The target is phosphoribosyl-AMP cyclohydrolase from Actinomycetes.

Target sequence: MTIRPSALDPAIARRLRRNDAGLFPAVAQQYDTGEVLMLGWMDDEALHRTLTTGRATYWSRSRAEYWVKGETSGHRQWVRSVALDCDGDTVLVRVDQVGPACHTGTRTCFDGNLLPTVTVEAADTARPRDLSGAASVSGAASVSGAAGDPAGVDRAGVSKAGADR

Starting minibinder sequence: QEYTYSELLLLYKKVAKLNEKFAKRSRENPDNPNLDKEYDKGLKELYKEWEKEVEERRKKEQQ

Structure prediction before any mutation:
């Protein structure tokens, strides 16, 4: 597919701050619910493709190639809007995510990987809540989300690698 | 610099509208083997429409 324009708008490019590898993180957020789906990595060309093709496109550090989210799995991210953070070192991609965002099969890459937190008031601040459609079920959902060990912390690469595919 | 920021925003808005349509199609028929091909065709037509609109606006501004 021939893309015009041929490169990222210079006005956007000069607002970006990139790490030593020429990359910046991209947070994918579901446009209507606000849930954080995953974090991927982009360079200027990945952002350019994301803006012009409307398909969220990331840079895979492990494979050294671009990849279009959902191209193989069918779990596509249809771009609704893109924003830079205040310093220009992070991109927010608001998407309509079809199906699960994570290659593990969960809706988000953060599902089921809760770290222990110490808060004496967590239960007291919990109001009756419509957690993302899951609240009532889901005393069981916390069980299901923790079917493995919730210390999936060692998959901290999840934010780096889990977005790769 | 090939295009102004205003011209690029017009492109990005058109892509967003196409995506709203195709997100619905993707959910309604997740097994459609032609979905990506249909989308790419829609994108190509969208680029042509956008380029024509940019040309028309540039002509008006030079008058």
């Amino acid at each position: 597919m021939t893309i015009r324009p041929s490169a990222l708008d210079p006005a956007i490019a000069r607002r970006l701050r990139r790490n030593d590898a020429g990359l910046f993180p991209a947070v994918a957020q579901q446009y209507d619910t606000g849930e954080v789906l995953m974090l991927g990595w982009m360079d200027d060309e990945a952002l350019h493709r994301t803006l012009t093709t409307g398909r969220a496109t990331y840079w895979s550090r492990s494979r050294a190639e671009y990849w279009v989210k959902g191209e193989t799995s069918g779990h596509r991210q249809w771009v609704r809007s893109v924003a830079l953070d205040c310093d220009g070192d992070t991109v927010l991609v608001r998407v309509d995510q079809v199906g699960p965002a994570c290659h593990t099969g969960t809706r988000t890459c953060f599902d089921g990987n809760l770290l222990p937190t110490v808060t004496v008031e967590a239960a007291d601040t919990a109001r009756p809540r419509d957690l993302s459609g899951a609240a009532s079920v889901s005393g069981a959902a916390s069980v299901s989300g923790a079917a493995g060990d919730p210390a999936g912390v060692d998959r901290a690469g999840v934010s780096k690698a889990g977005a790769d595919r | 610099q090939e295009y102004t920021y205003s011209e690029l925003l017009l492109l990005y808005k058109k892509v967003a509208k196409l995506n709203e349509k195709f997100a619905k199609r993707s959910r309604e028929n997740p097994d459609n083997p032609n979905l990506d091909k249909e989308y790419d065709k829609g994108l190509k037509e969208l680029y042509k429409e956008w380029e024509k609109e940019v040309e028309e606006r540039r002509k008006k501004e030079q008058q």

All structures and effects on binding are computed predictions, plausible perhaps, but not measured.

## Mutant 1: p.Ser26Asp

If p.Ser26Asp is introduced into the binder, predicted binding stays about the same. Ser26, in helix 1, rests against target Trp78. Aspartate keeps that contact, hydrogen-bonds to the indole, reaches target Val98 and forms a salt bridge with target Arg76. Meanwhile, binder Gln1 loses target Pro10, and binder Tyr3 and Trp50 lose target Pro5, perhaps offsetting the gain. The starting design remains the parent sequence.

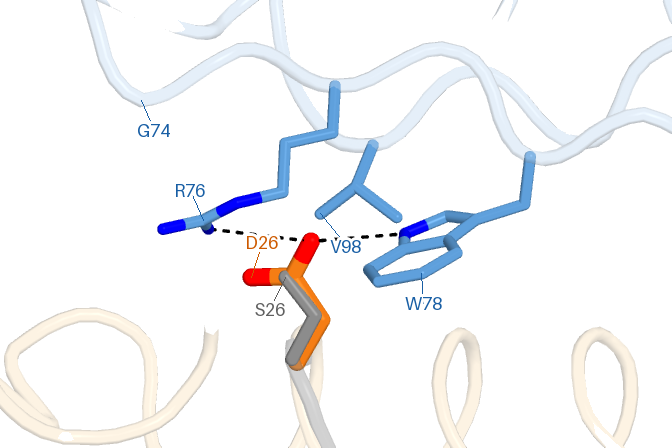
The p.Ser26Asp site, with the old side chain gray, the new one orange, and target Arg76, Trp78 and Val98 blue. Here and below, any dashes link polar atoms that lie close in one sampled model; some don't hold up in repeat predictions, and the text doesn't count them.

## Mutant 2: p.Tyr47Phe

For p.Tyr47Phe, the predicted effect on binding is strongly unfavorable. Tyr47, in helix 2, hydrogen-bonds to the backbone of target Thr52; phenylalanine, lacking the hydroxyl, merely leans on that residue. The same proline contacts disappear as in the neutral first mutant, so the missing hydrogen bond is the likelier cause.

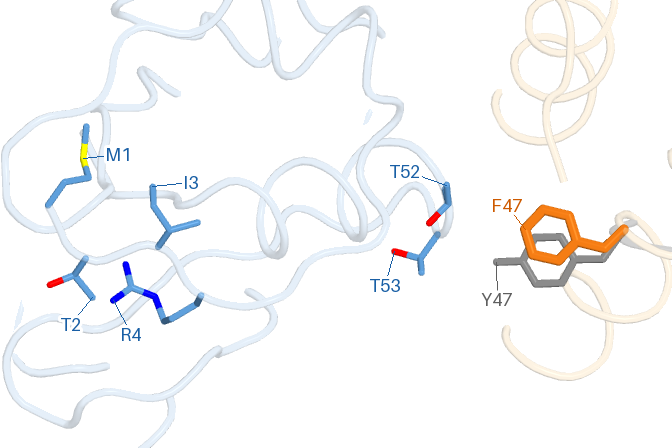
The p.Tyr47Phe site beside target Ile3, Arg4, Thr52 and Thr53.

## Mutant 3: p.Tyr12Val

In silico, p.Tyr12Val should lower affinity sharply. The helix 1 tyrosine lies against target Leu51, which the shorter valine hardly reaches. Those proline contacts go again, while binder Leu11 gains target Thr52. Position 12 seems to need a side chain large enough to span the gap.

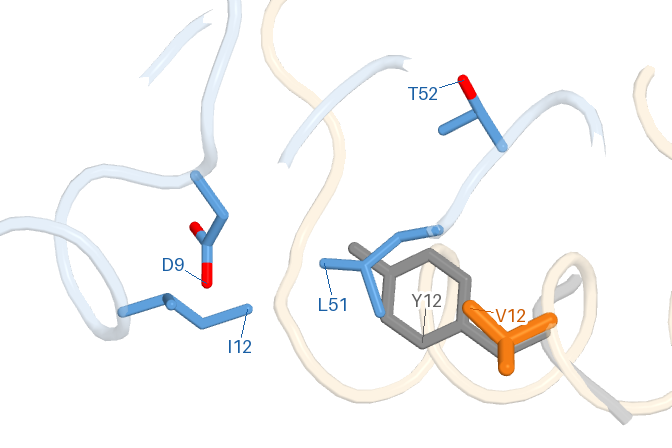
The p.Tyr12Val site facing target Leu51 and Thr52.

## Mutant 4: p.Arg27Met

With p.Arg27Met in the binder, binding is expected to weaken greatly. Arg27, in helix 1, forms a salt bridge with target Asp96 that uncharged methionine cannot make. That pairing may anchor the helix, but the mutant cannot be placed reliably on the target, so its contacts are unknown.

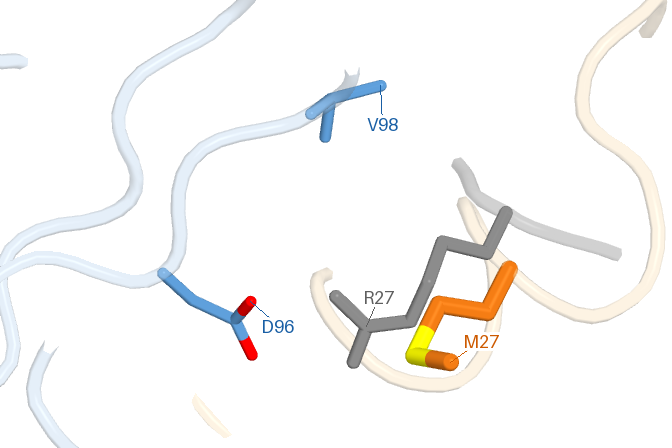
The p.Arg27Met site with target Asp96 and Val98.

## Mutant 5: p.Ala23Met/p.Asp36Gln/p.Leu43Gln

The computed call on p.Ala23Met/p.Asp36Gln/p.Leu43Gln is strongly unfavorable. In the parent sequence, Ala23 in helix 1 sits against target Trp78 and Asp96. In helix 2, Asp36 pairs with target Arg55 and Arg76, and Leu43 meets target Thr53. No trustworthy complex emerges for the mutant. Crowding, lost charge or lost hydrophobic contact could each contribute.

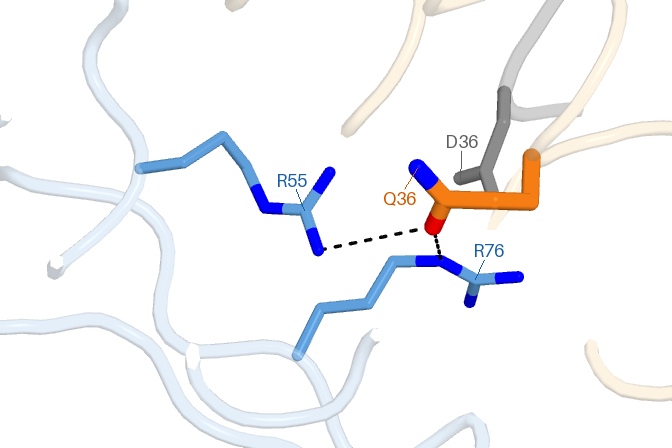
The p.Asp36Gln site with target Arg55 and Arg76.

## Mutant 6: p.Tyr5Ser

In silico, p.Tyr5Ser should raise affinity. Tyr5, in helix 1, only grazes target Asp9, whereas serine hydrogen-bonds to it. A short side chain probably positions its hydroxyl better for this acidic loop residue. This mutant becomes the parent sequence.

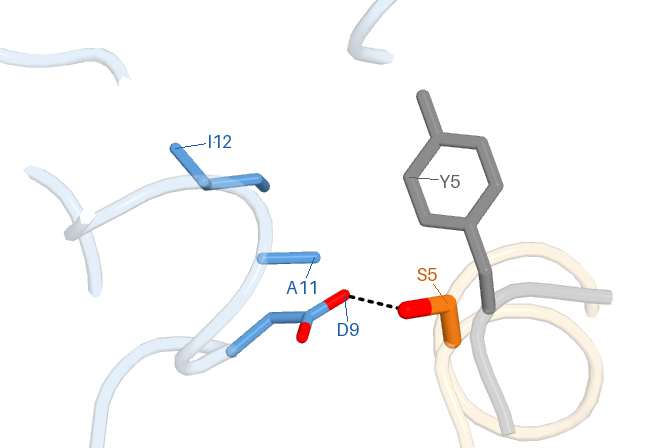
The p.Tyr5Ser site near target Asp9, Ala11 and Ile12.

## Mutant 7: p.Tyr3Trp/p.Tyr39Phe/p.Tyr47Val

If p.Tyr3Trp/p.Tyr39Phe/p.Tyr47Val is introduced, modelled binding weakens greatly. In the binder's N-terminal loop, Trp3 loses the tyrosine's contact with target Pro5. Phe39, in helix 2, still meets target Arg55 and Trp78 but cannot hydrogen-bond to the Thr53 backbone. Binder Val47 gives up target Ile3, Arg4 and the Thr52 backbone bond. That loss echoes mutant 2, although the three effects cannot be separated.

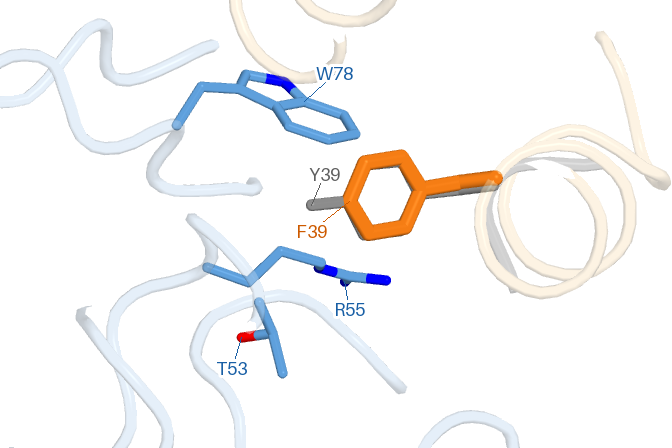
The p.Tyr39Phe site with target Thr53, Arg55 and Trp78, the old binder superimposed on the new pose.

## Mutant 8: p.Leu8Phe

For p.Leu8Phe, the prediction is neutral. Leu8, in helix 1, touches target Pro5 and Asp9; phenylalanine retains only Asp9. The binder's N-terminal loop also loses contacts, while its Val15 gains target Thr52 and Thr53 and its Ser26 gains target Trp78. These shifts may cancel, and leucine stays.

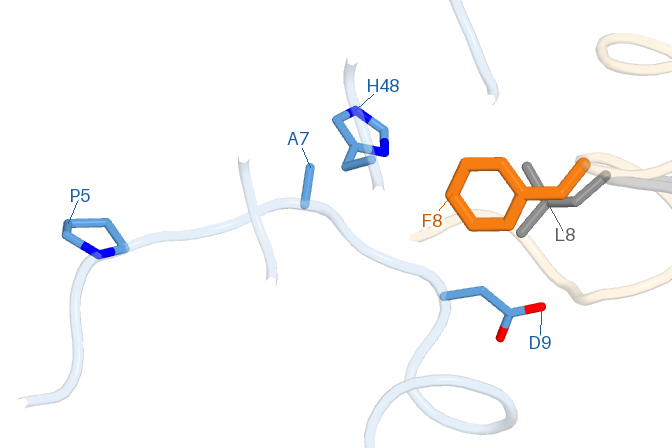
The p.Leu8Phe site among target Pro5, Ala7, Asp9 and His48.

## Mutant 9: p.Val15Leu

In silico, p.Val15Leu should lower affinity. Val15, in helix 1, skims the target from Leu51 to Gly54. Leucine settles against target Thr52, and binder Ser26 gains a hydrogen bond to target Trp78. These contacts do not explain the decline, though the larger side chain may fit less comfortably.

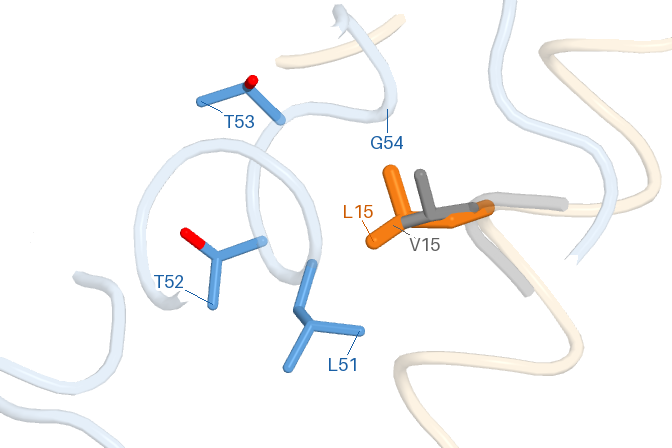
The p.Val15Leu site along target Leu51 through Gly54.

## Mutant 10: p.Asn19Ala/p.Lys21Glu/p.Ser26Asp

With p.Asn19Ala/p.Lys21Glu/p.Ser26Asp in helix 1, binding is predicted to improve. Binder Ala19 stays against target Gly54 but gives up asparagine's contact with Trp78 and its hydrogen bonds to the Gly54 and Val79 backbones. Binder residue 21 makes no lasting target contact in either form. Binder Asp26 again engages target Arg76, Trp78 and Val98, which serine only brushes, and binder Val15 closes onto target Thr52 and Thr53.

Aspartate alone is neutral in the starting background, so no single mutation can take the credit. All three enter the parent sequence.

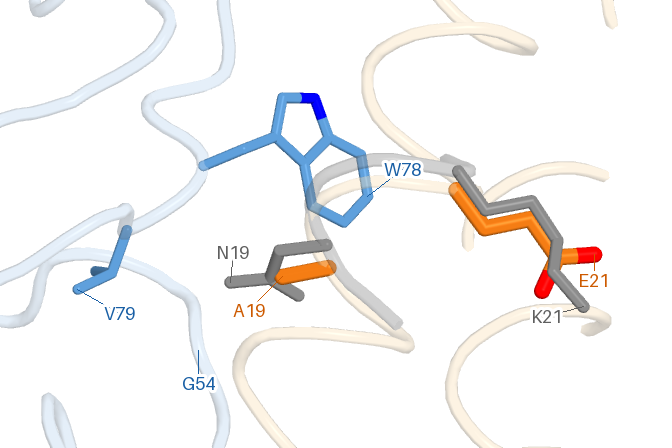
The p.Asn19Ala/p.Lys21Glu sites with target Gly54, Trp78 and Val79.

## Mutant 11: p.Tyr39Arg

The computed call on p.Tyr39Arg is neutral. Arginine preserves the tyrosine's hydrogen bond to the target's Thr53 backbone and its packing against Arg55 and Trp78. This mimicry apparently makes a positive charge near target Arg55 tolerable. The parent sequence keeps tyrosine.

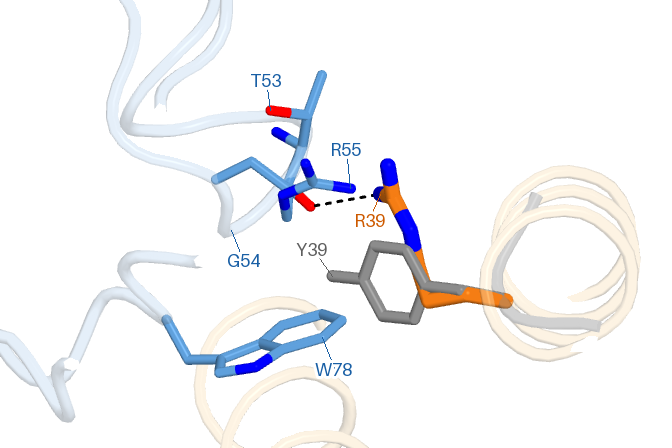
The p.Tyr39Arg site beside target Thr53, Arg55 and Trp78.

## Mutant 12: p.Glu2Pro/p.Ala19Ser/p.Leu35Ile

In silico, p.Glu2Pro/p.Ala19Ser/p.Leu35Ile should leave affinity about unchanged. Binder loop residue 2 has no stable target partner before or after. Binder Ser19 restores the hydrogen bonds to the backbone of target Gly54 and Val79, while Ile35, in helix 2, loosens leucine's contact with target Arg76. Either the effects offset each other or each matters little. None is kept.

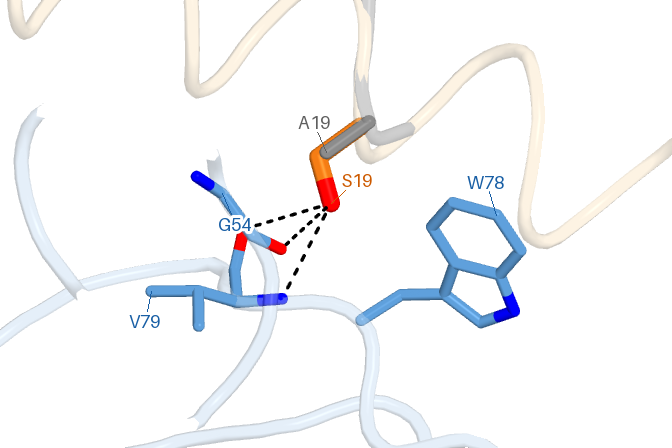
The p.Ala19Ser site facing target Gly54, Trp78 and Val79.

## Mutant 13: p.Ser5Met/p.Ala19Thr/p.Tyr39Met

If p.Ser5Met/p.Ala19Thr/p.Tyr39Met is introduced, predicted binding falls steeply. Binder Met5 loses the hydrogen bond to target Asp9 and only brushes Ala11 and Arg15. Binder Thr19 adds contact with target Trp78 and Val79, while binder Met39 keeps its packing but loses the bond to target Thr53. Contacts also shift elsewhere along the binder. Given mutant 6, losing Ser5 is a plausible contributor, but it is not isolated here.

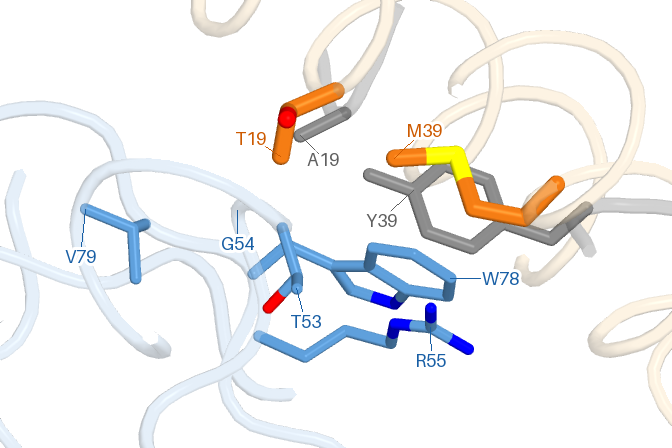
The p.Ala19Thr/p.Tyr39Met sites with target Thr53, Gly54, Arg55, Trp78 and Val79.

## Mutant 14: p.Leu8Gln/p.Lys14Leu/p.Asp26Gln

For p.Leu8Gln/p.Lys14Leu/p.Asp26Gln, all in helix 1, the predicted effect is neutral. Binder Gln8 still meets target Asp9, and position 14 remains without a steady partner. Binder Gln26 trades the salt bridge for hydrogen bonds to target Arg76 and the Gly74 backbone, keeping the one to Trp78. Hydrogen bonding may therefore substitute for charge here. The parent sequence stands.

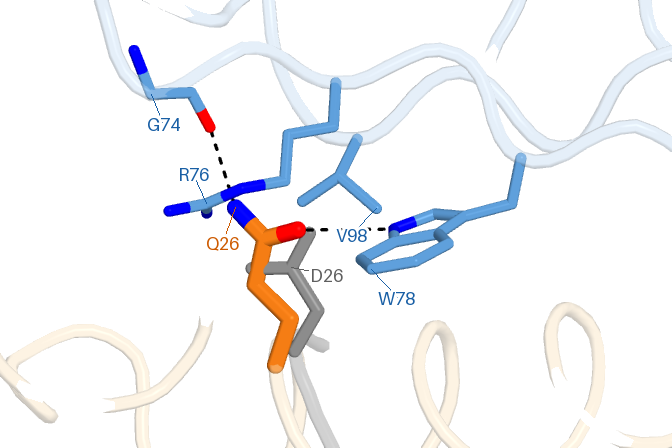
The p.Asp26Gln site among target Gly74, Arg76, Trp78 and Val98.

## Mutant 15: p.Leu8Tyr

In silico, p.Leu8Tyr should hardly alter affinity. Tyrosine keeps leucine's contact with target Asp9 and adds a hydrogen bond to the Ala7 backbone. That bond may only repay the cost of displacing water, and the mutation is not retained.

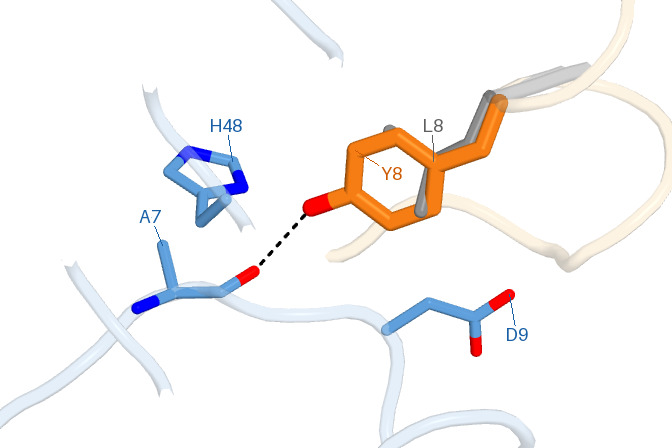
The p.Leu8Tyr site near target Ala7, Asp9 and His48.

## Mutant 16: p.Tyr39Glu

With p.Tyr39Glu in the binder, binding is expected to stay about the same. Glutamate loses the backbone bond to target Thr53, but still lies against Arg55 and Trp78 and forms a salt bridge with that arginine. One polar interaction seems to replace another. Tyrosine stays.

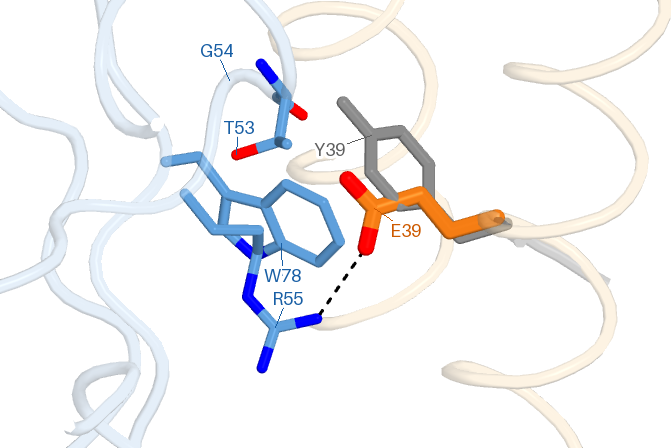
The p.Tyr39Glu site beside target Thr53, Arg55 and Trp78.

## Mutant 17: p.Asp36Gln

The computed call on p.Asp36Gln is neutral, and it is not carried forward. Salt bridges to target Arg55 and Arg76 give way to a hydrogen bond with Arg55, so this charge appears dispensable. That casts suspicion on the other mutations in mutant 5, although that binder lacks Asp26, which may compensate here.

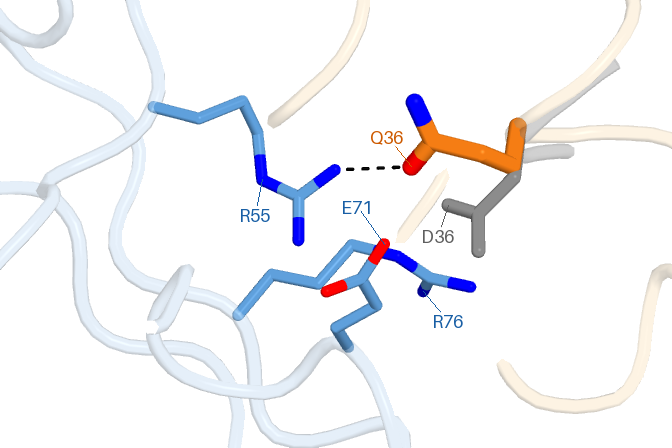
The p.Asp36Gln site with target Arg55, Glu71 and Arg76.

## What this target wants

The best design is mutant 10, carrying p.Tyr5Ser/p.Asn19Ala/p.Lys21Glu/p.Ser26Asp, and it is predicted to bind far better than the starting design.

Final sequence: QEYTSSELLLLYKKVAKLAEEFAKRDRENPDNPNLDKEYDKGLKELYKEWEKEVEERRKKEQQ

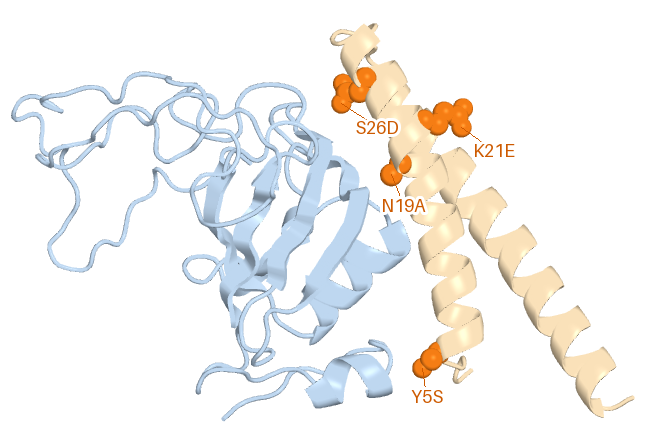
The final complex, with the target pale blue, the binder pale orange and the side chains that differ from the start as orange spheres.

The predictions favor a two-helix binder with Tyr47 hydrogen-bonded to the backbone of target Thr52, a large Tyr12 against target Leu51, and a positive Arg27 opposite target Asp96. They also favor a small hydrogen-bond donor, Ser5, beside target Asp9, and valine over leucine at binder position 15. Binder Ala19, Glu21 and Asp26 are favored as a set, with Asp26 joining Phe22, Ala23 and Tyr39 around target Trp78.

Other binder positions look more forgiving. Position 8 accepts aliphatic, aromatic or polar side chains, 26 and 36 accept aspartate or glutamine, and 39 accepts tyrosine, arginine or glutamate, each combining packing with a polar bond. The predictions argue against removing the hydroxyl at 47, shrinking 12, neutralizing 27 or enlarging 15, and against assuming that an extra hydrogen bond means tighter binding.